Q: A methionine sits in a loop of the target, a bacterial Trm112 family protein, with its backbone available for hydrogen bonding. How does the starting nanobody meet it?

Target: MERVDPELVEILVCPKTRENVELASVEIVEKINQAISAKRIRNVDDQPVTEALQDGLIRDDGKIIYPIRDCIPVMLIGEGIPMDQLD

Nanobody: EVQLVESGGGLVQPGGSLRLSCTTSTSDFEIIQNGWYRQAPGKQRELVASILSTGSTRYADSMKGRFTISRDNARNTVFLEMNNLTTEDTAVYYCNAFVLLPNYGYRLYWGQGTQVTVSS

A model of the two together, with the target as the first chain:
């Protein structure tokens, strides 16, 4: 019902690098959420990420995911989640 | 700081028209999307119309082609033309703006709202 508009996603860019982002797959979101639950995830500002993601916007290079909460992209530079924490 | 100021609300008779305006403060930011929403007493806020920076528009189905969203980029102003108003259109109308702030990120800002009352 209240889903992020796909046309909006098409024009969003990473706020730091301006590279394109796209909706992350369910598999990526589940993988991130498992690591969040295990308390292994910190954002770019080195703060623990404690709240599970509803959806995410992953940058085209696969290195950063930005959370979507309540159908609103949370695309603050410091809120980005480095994906290398999932290795 | 991004500020939004709505104007153009008021009292109008059924069948009448109103034009709402929403001006966004000028600053070092990119406006990505503007929207108009409304909230009648005892109801949830609902989308009326939105416009992307690309010019693409969306309308809630219930507006039935009576409302038109448009934007004057030079003045950072978004408009809502409302025609053939009925008492069911009575609500507080809010504008919003989704913006990219340099060196910070994306933010959603809301205006304070403007009352539209349709009454005979």
């Amino acid at each position: 019902m209240e889903r992020v508009d796909p046309e909006l996603v098409e024009i969003l860019v990473c706020p730091k690098t301006r590279e394109n982002v796209e909706l992350a797959s369910v598999e990526i979101v589940e993988k991130i959420n498992q690591a969040i639950s295990a308390k292994r995830i910190r954002n770019v500002d080195d703060q623990p990420v404690t709240e599970a993601l509803q959806d995410g916007l992953i940058r085209d290079d696969g290195k950063i995911i930005y959370p979507i909460r309540d159908c609103i992209p949370v695309m603050l530079i410091g809120e980005g989640i480095p994906m290398d924490q999932l290795d | 700081e991004v500020q939004l100021v709505e104007s153009g609300g008021g009292l109008v008779q059924p069948g009448g028209s109103l034009r709402l305006s929403c001006t966004t403060s000028t600053s070092d930011f990119e406006i990505i999307q503007n929207g108009w929403y409304r909230q009648a007493p005892g109801k949830q806020r609902e989308l009326v119309a939105s416009i992307l920076s690309t010019g693409s528009t969306r309308y809630a189905d219930s507006m039935k082609g009576r409302f038109t969203i448009s934007r004057d980029n030079a003045r950072n102003t978004v408009f809502l033309e409302m025609n053939n108003l009925t008492t069911e259109d009575t609500a507080v109308y809010y504008c919003n703006a989704f913006v990219l702030l340099p060196n910070y990120g994306y933010r959603l800002y809301w205006g304070q709202g403007t009352q539209v009352t349709v009454s005979s």

A: All structures and binding outcomes here are computed, and none is supported by experiment. Numbering is sequential along each chain, not by antibody convention. That methionine, Met75, pairs backbones with Tyr106 in the binder's CDR3 loop. CDR1 and CDR2 meet the target helix carrying Glu7, Leu8 and Ile11.

Q: Call the best design so far the parent. What does G105N do, where the binder's glycine only grazes target Pro15, Met75, Leu76 and Ile77?

A: It is predicted to strengthen binding, and the mutant becomes the parent. Asn105 rests against target Leu76 and hydrogen-bonds to the Ile77 backbone, probably anchoring CDR3, though contacts also shift elsewhere.

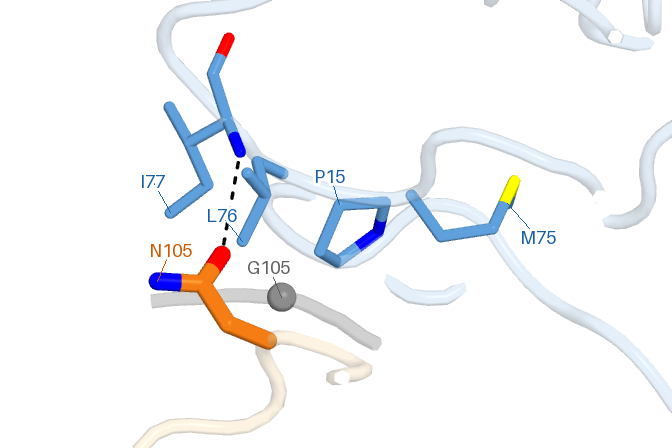
G105N, with the old residue gray, the new one orange, and target Pro15, Met75, Leu76 and Ile77 blue. In every panel, a dashed line is a polar contact in that particular model; the text follows the consensus of the predictions, so the two can differ.

Q: And N103D, at an asparagine that brushes target Pro15?

A: This mutant is more likely to bind, by the model, so the swap is kept. Asp103 has no lasting contact with the target, which leaves the gain unexplained.

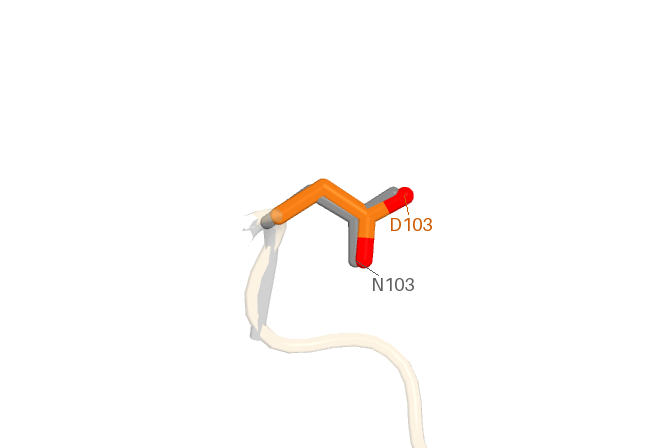
N103D, with no target residue near enough to draw.

Q: Binder Arg58 forms a salt bridge with target Glu2, hydrogen-bonds to the Arg3 backbone and lies against Asp5. What about R58K?

A: Predicted binding is about the same, and the parent stays. Lysine still touches target Asp5 and bridges to Glu7 instead, so one acidic partner may substitute for another.

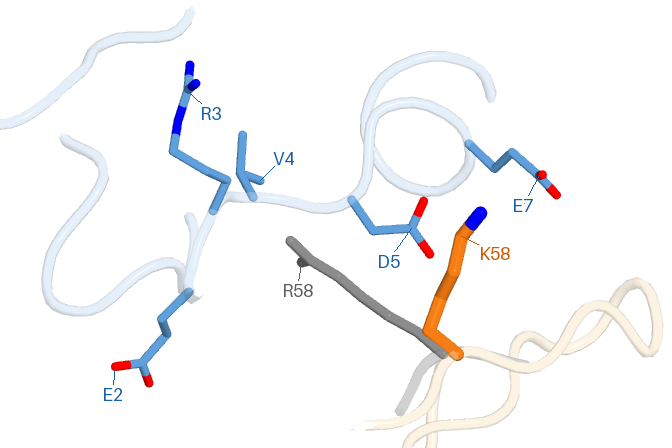
R58K beside target Glu2, Arg3, Val4, Asp5 and Glu7.

Q: What happens with I32F, where the isoleucine leans on target Ile11?

A: The model makes binding far less likely and cannot place the mutant reliably. The ring may be too bulky for this spot beside the helix. Ile32 stays.

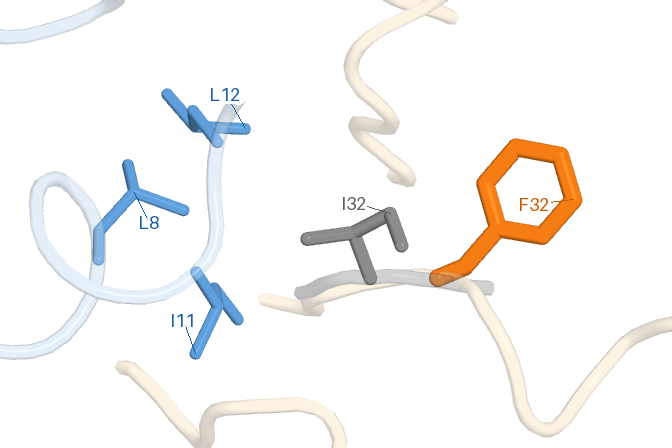
I32F laid onto the parent's pose, with target Leu8, Ile11 and Leu12.

Q: How about T54F with R58I? Binder Thr54 skims target Ile11, while Arg58 engages Glu2, Arg3 and Asp5.

A: Together they are predicted to weaken binding, and neither is kept. Phe54 contacts target Glu7 and Ile11, Ile58 retains only Asp5, and binder Ile32 loses Ile11. Giving up the arginine's polar bonds may matter, but neither swap is tested alone.

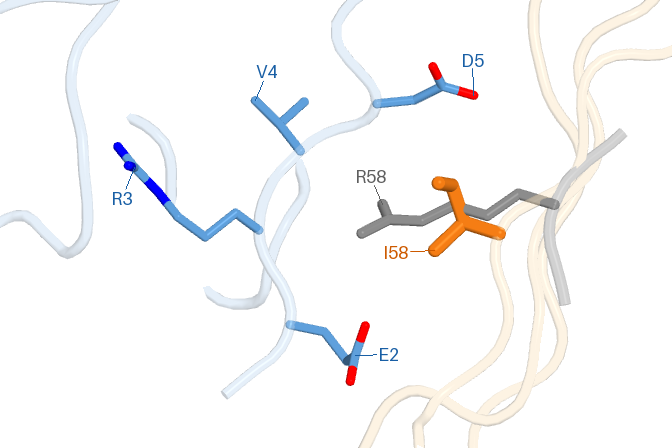
R58I beside target Glu2, Arg3, Val4 and Asp5.

Q: Binder Leu52 sits against target Glu7 and Leu8. What does L52H do?

A: It is predicted to weaken binding greatly, so leucine remains. Histidine touches target Glu7 and Ile11 but leaves Leu8, suggesting that a polar ring covers this hydrophobic patch poorly.

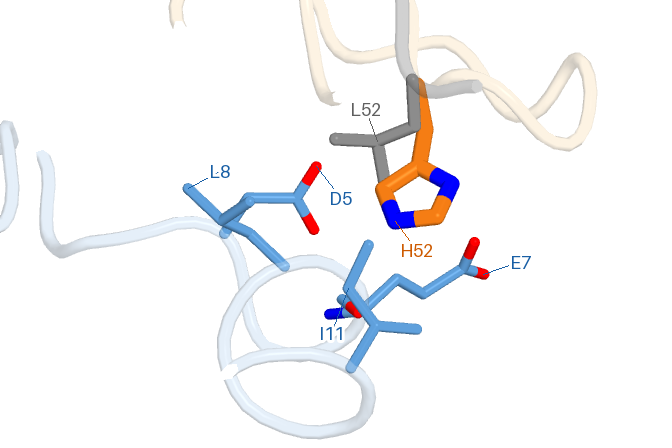
L52H beside target Asp5, Glu7, Leu8 and Ile11.

Q: And F29S with Q33M? Binder Phe29 has no regular partner, and Gln33 only brushes target Asp5, Leu8 and Ile72.

A: The pair is predicted to strengthen binding, and both carry forward. Met33 settles against target Leu8, Ser29 stays off the interface, and binder Arg58 loses its bridge to Glu2. Better hydrophobic packing is a plausible cause, though the credit cannot be divided.

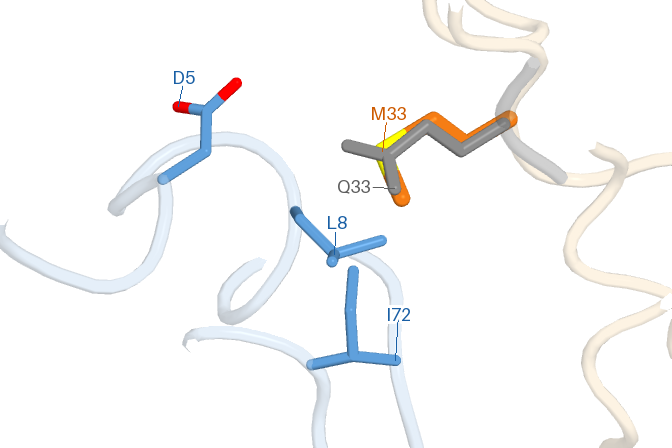
Q33M beside target Asp5, Leu8 and Ile72.

Q: What of L52Q with Y106E? Binder Leu52 meets target Glu7 and Leu8. Tyr106 lies against target Leu12 and Met75 and hydrogen-bonds to the Val13 and Met75 backbones.

A: This mutant is far less likely to bind, by the model, and is dropped. No dependable pose emerges. Both swaps put polar groups against hydrophobic surface, so either could be responsible.

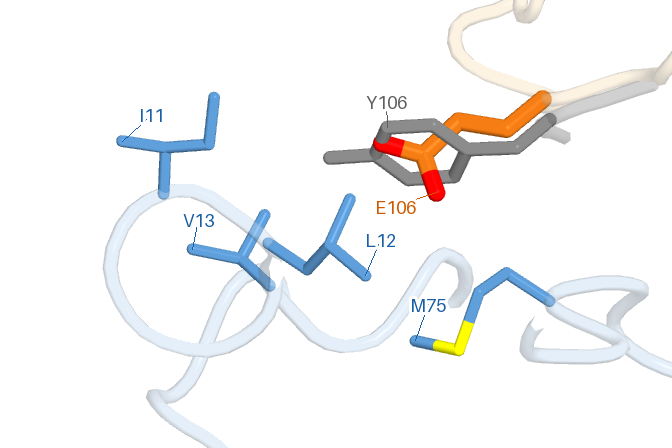
Y106E laid onto the parent's pose, with target Ile11, Leu12, Val13 and Met75.

Q: Suppose that same tyrosine takes Y106I, alongside D103N, where the aspartate now grazes target Pro15?

A: Binding is predicted to weaken sharply, and the parent stands. Ile106 keeps the packing and backbone bond with target Met75 but loses Leu12 and Val13, probably for lack of tyrosine's reach and hydroxyl. D103N also undoes an earlier gain and may share the blame.

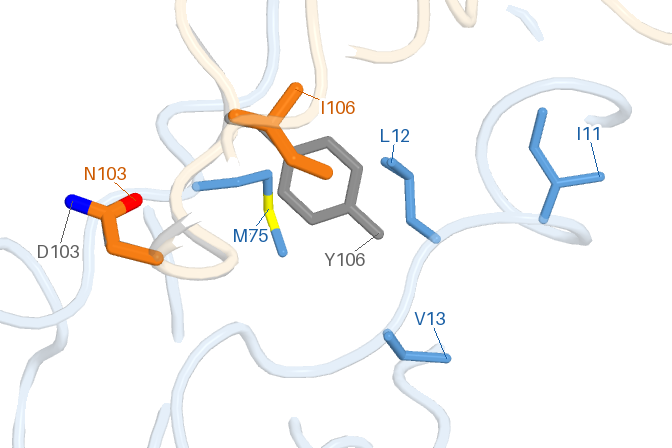
Y106I and D103N, with target Ile11, Leu12, Val13 and Met75.

Q: Binder Ile32 touches target Ile11, and Phe98 covers target Leu8, Leu12 and Ile72. How do I32S and F98T fare together?

A: By the model, binding becomes much less likely, so neither is adopted. The pose is uncertain. Small polar side chains presumably leave the hydrophobic face uncovered, though their separate effects are unknown.

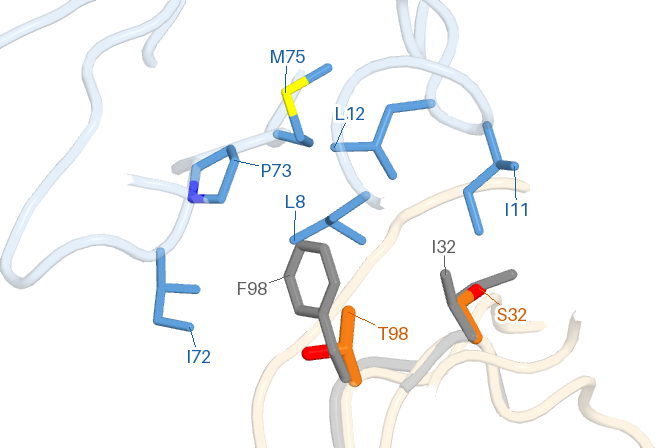
F98T and I32S laid onto the parent's pose, with target Leu8, Ile11, Leu12, Ile72, Pro73 and Met75.

Q: And E30S, at a glutamate with no consistent target contact in the parent?

A: The prediction hardly moves, and Glu30 stays. Serine finds no partner either. The starting salt bridge to target Arg18 is absent from G105N's model onward, so there seems little to lose.

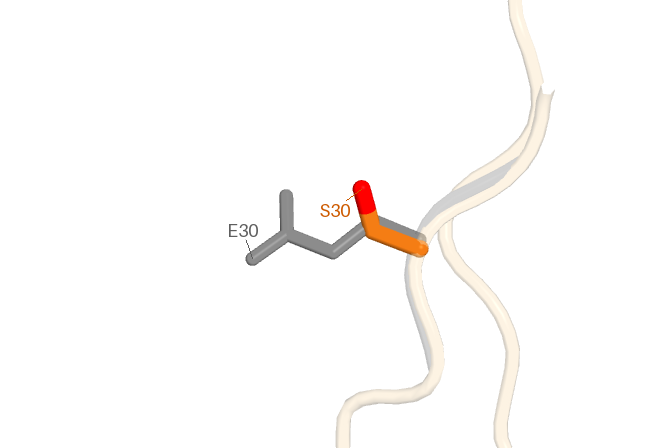
E30S, with no target residue near enough to draw.

Q: What does L52R do to the leucine lying against target Glu7 and Leu8?

A: The swap is predicted to weaken binding severely and is set aside. Arginine forms salt bridges with target Asp5 and Glu7 but abandons Leu8, while binder Arg58 loses its bond to the Arg3 backbone. Charge pairing apparently cannot replace the leucine's fit.

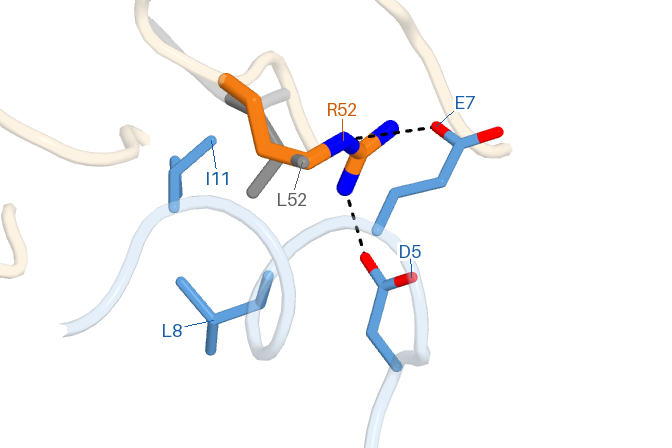
L52R beside target Asp5, Glu7, Leu8 and Ile11.

Q: And L52F, starting from the same contacts?

A: That mutant is less likely to bind, by the model, and Leu52 remains. Phenylalanine spans target Asp5, Glu7, Leu8 and Ile11, while binder Arg58 trades its Arg3 bond for salt bridges. The ring preserves hydrophobic contact, but its bulk may displace neighbours.

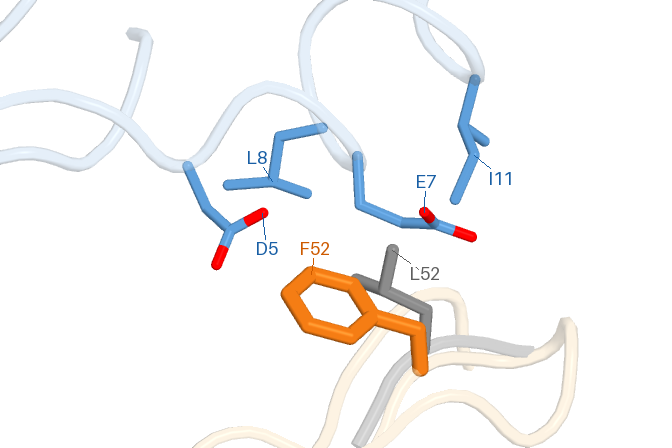
L52F beside target Asp5, Glu7, Leu8 and Ile11.

Q: Binder Tyr104 now rests on target Pro15 and Arg18. What follows from Y104A?

A: Predicted binding is essentially unchanged, so the parent is retained. Alanine keeps target Pro15 and loses Arg18, suggesting that the ring contributes little.

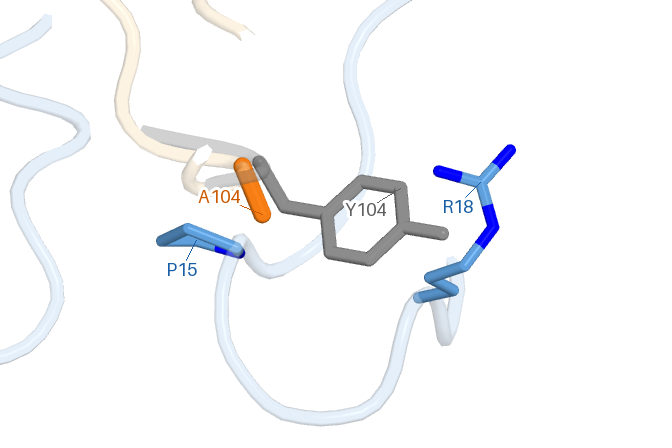
Y104A beside target Pro15 and Arg18.

Q: How does L52Y fare, at the leucine touching target Glu7 and Leu8?

A: It is predicted to weaken binding greatly and is not kept. Tyrosine holds those contacts and hydrogen-bonds to target Asp5, but binder Met33 loses Leu8 and Arg58 loses Arg3. Given the other swaps here, both bulk and polarity seem costly.

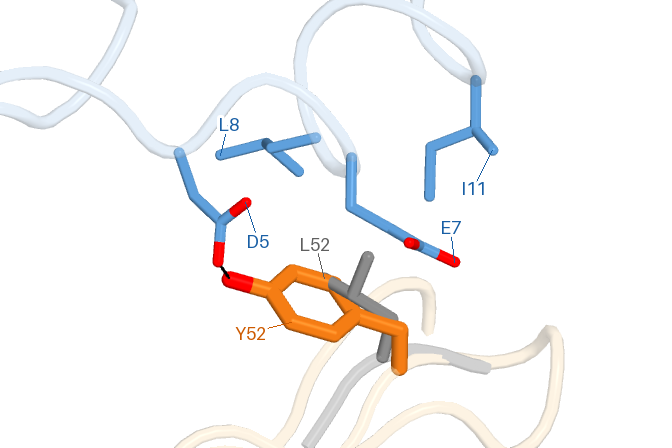
L52Y beside target Asp5, Glu7, Leu8 and Ile11.

Q: What about Y106D, replacing the tyrosine that engages target Leu12, Val13 and Met75?

A: Binding is far less likely, by the model, so tyrosine stays. The mutant has no trustworthy pose. A short, charged side chain probably cannot cover the hydrophobic surface or reach the target's Val13 backbone.

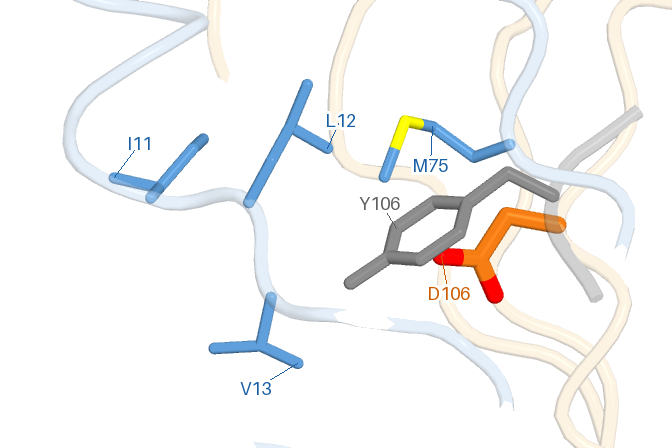
Y106D laid onto the parent's pose, with target Ile11, Leu12, Val13 and Met75.

Q: Which design comes out best overall?

A: The one carrying F29S, Q33M, N103D and G105N, which is predicted to be far more likely to bind than the start and has a confidently modelled interface.

Its sequence: EVQLVESGGGLVQPGGSLRLSCTTSTSDSEIIMNGWYRQAPGKQRELVASILSTGSTRYADSMKGRFTISRDNARNTVFLEMNNLTTEDTAVYYCNAFVLLPDYNYRLYWGQGTQVTVSS

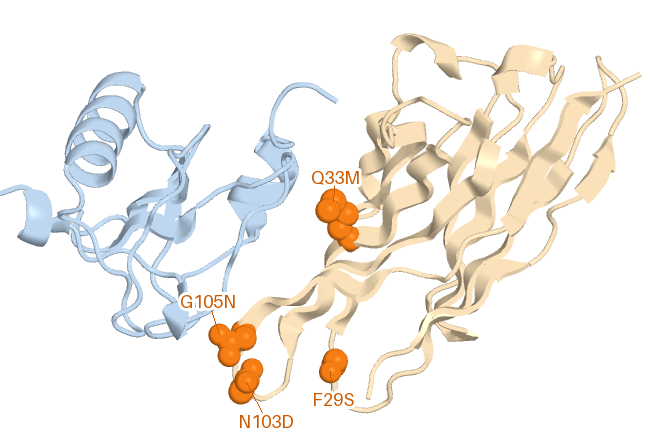
The final complex, with the target pale blue, the binder pale orange, and side chains that differ from the start as orange spheres.

Q: So what does this target want from a binder?

A: The predictions favor closely fitting hydrophobic side chains over target Leu8, Ile11, Leu12 and Ile72. Binder Leu52 and Ile32 have the clearest support, while the evidence for Met33 and Phe98 comes from paired swaps. They also favor packing combined with hydrogen bonds to the target's backbone: Tyr106 to Val13 and Met75, and Asn105 to Ile77.

Binder position 58 accepts either arginine or lysine beside the target's acidic residues. Aspartate is preferred at 103 for no evident reason, and 30 and 104 tolerate smaller side chains. The predictions argue against rings or polar groups at 52, a bulky ring at 32, and shorter or acidic replacements at 106. As position 52 shows, new salt bridges or broader contact need not make up for a poorer fit.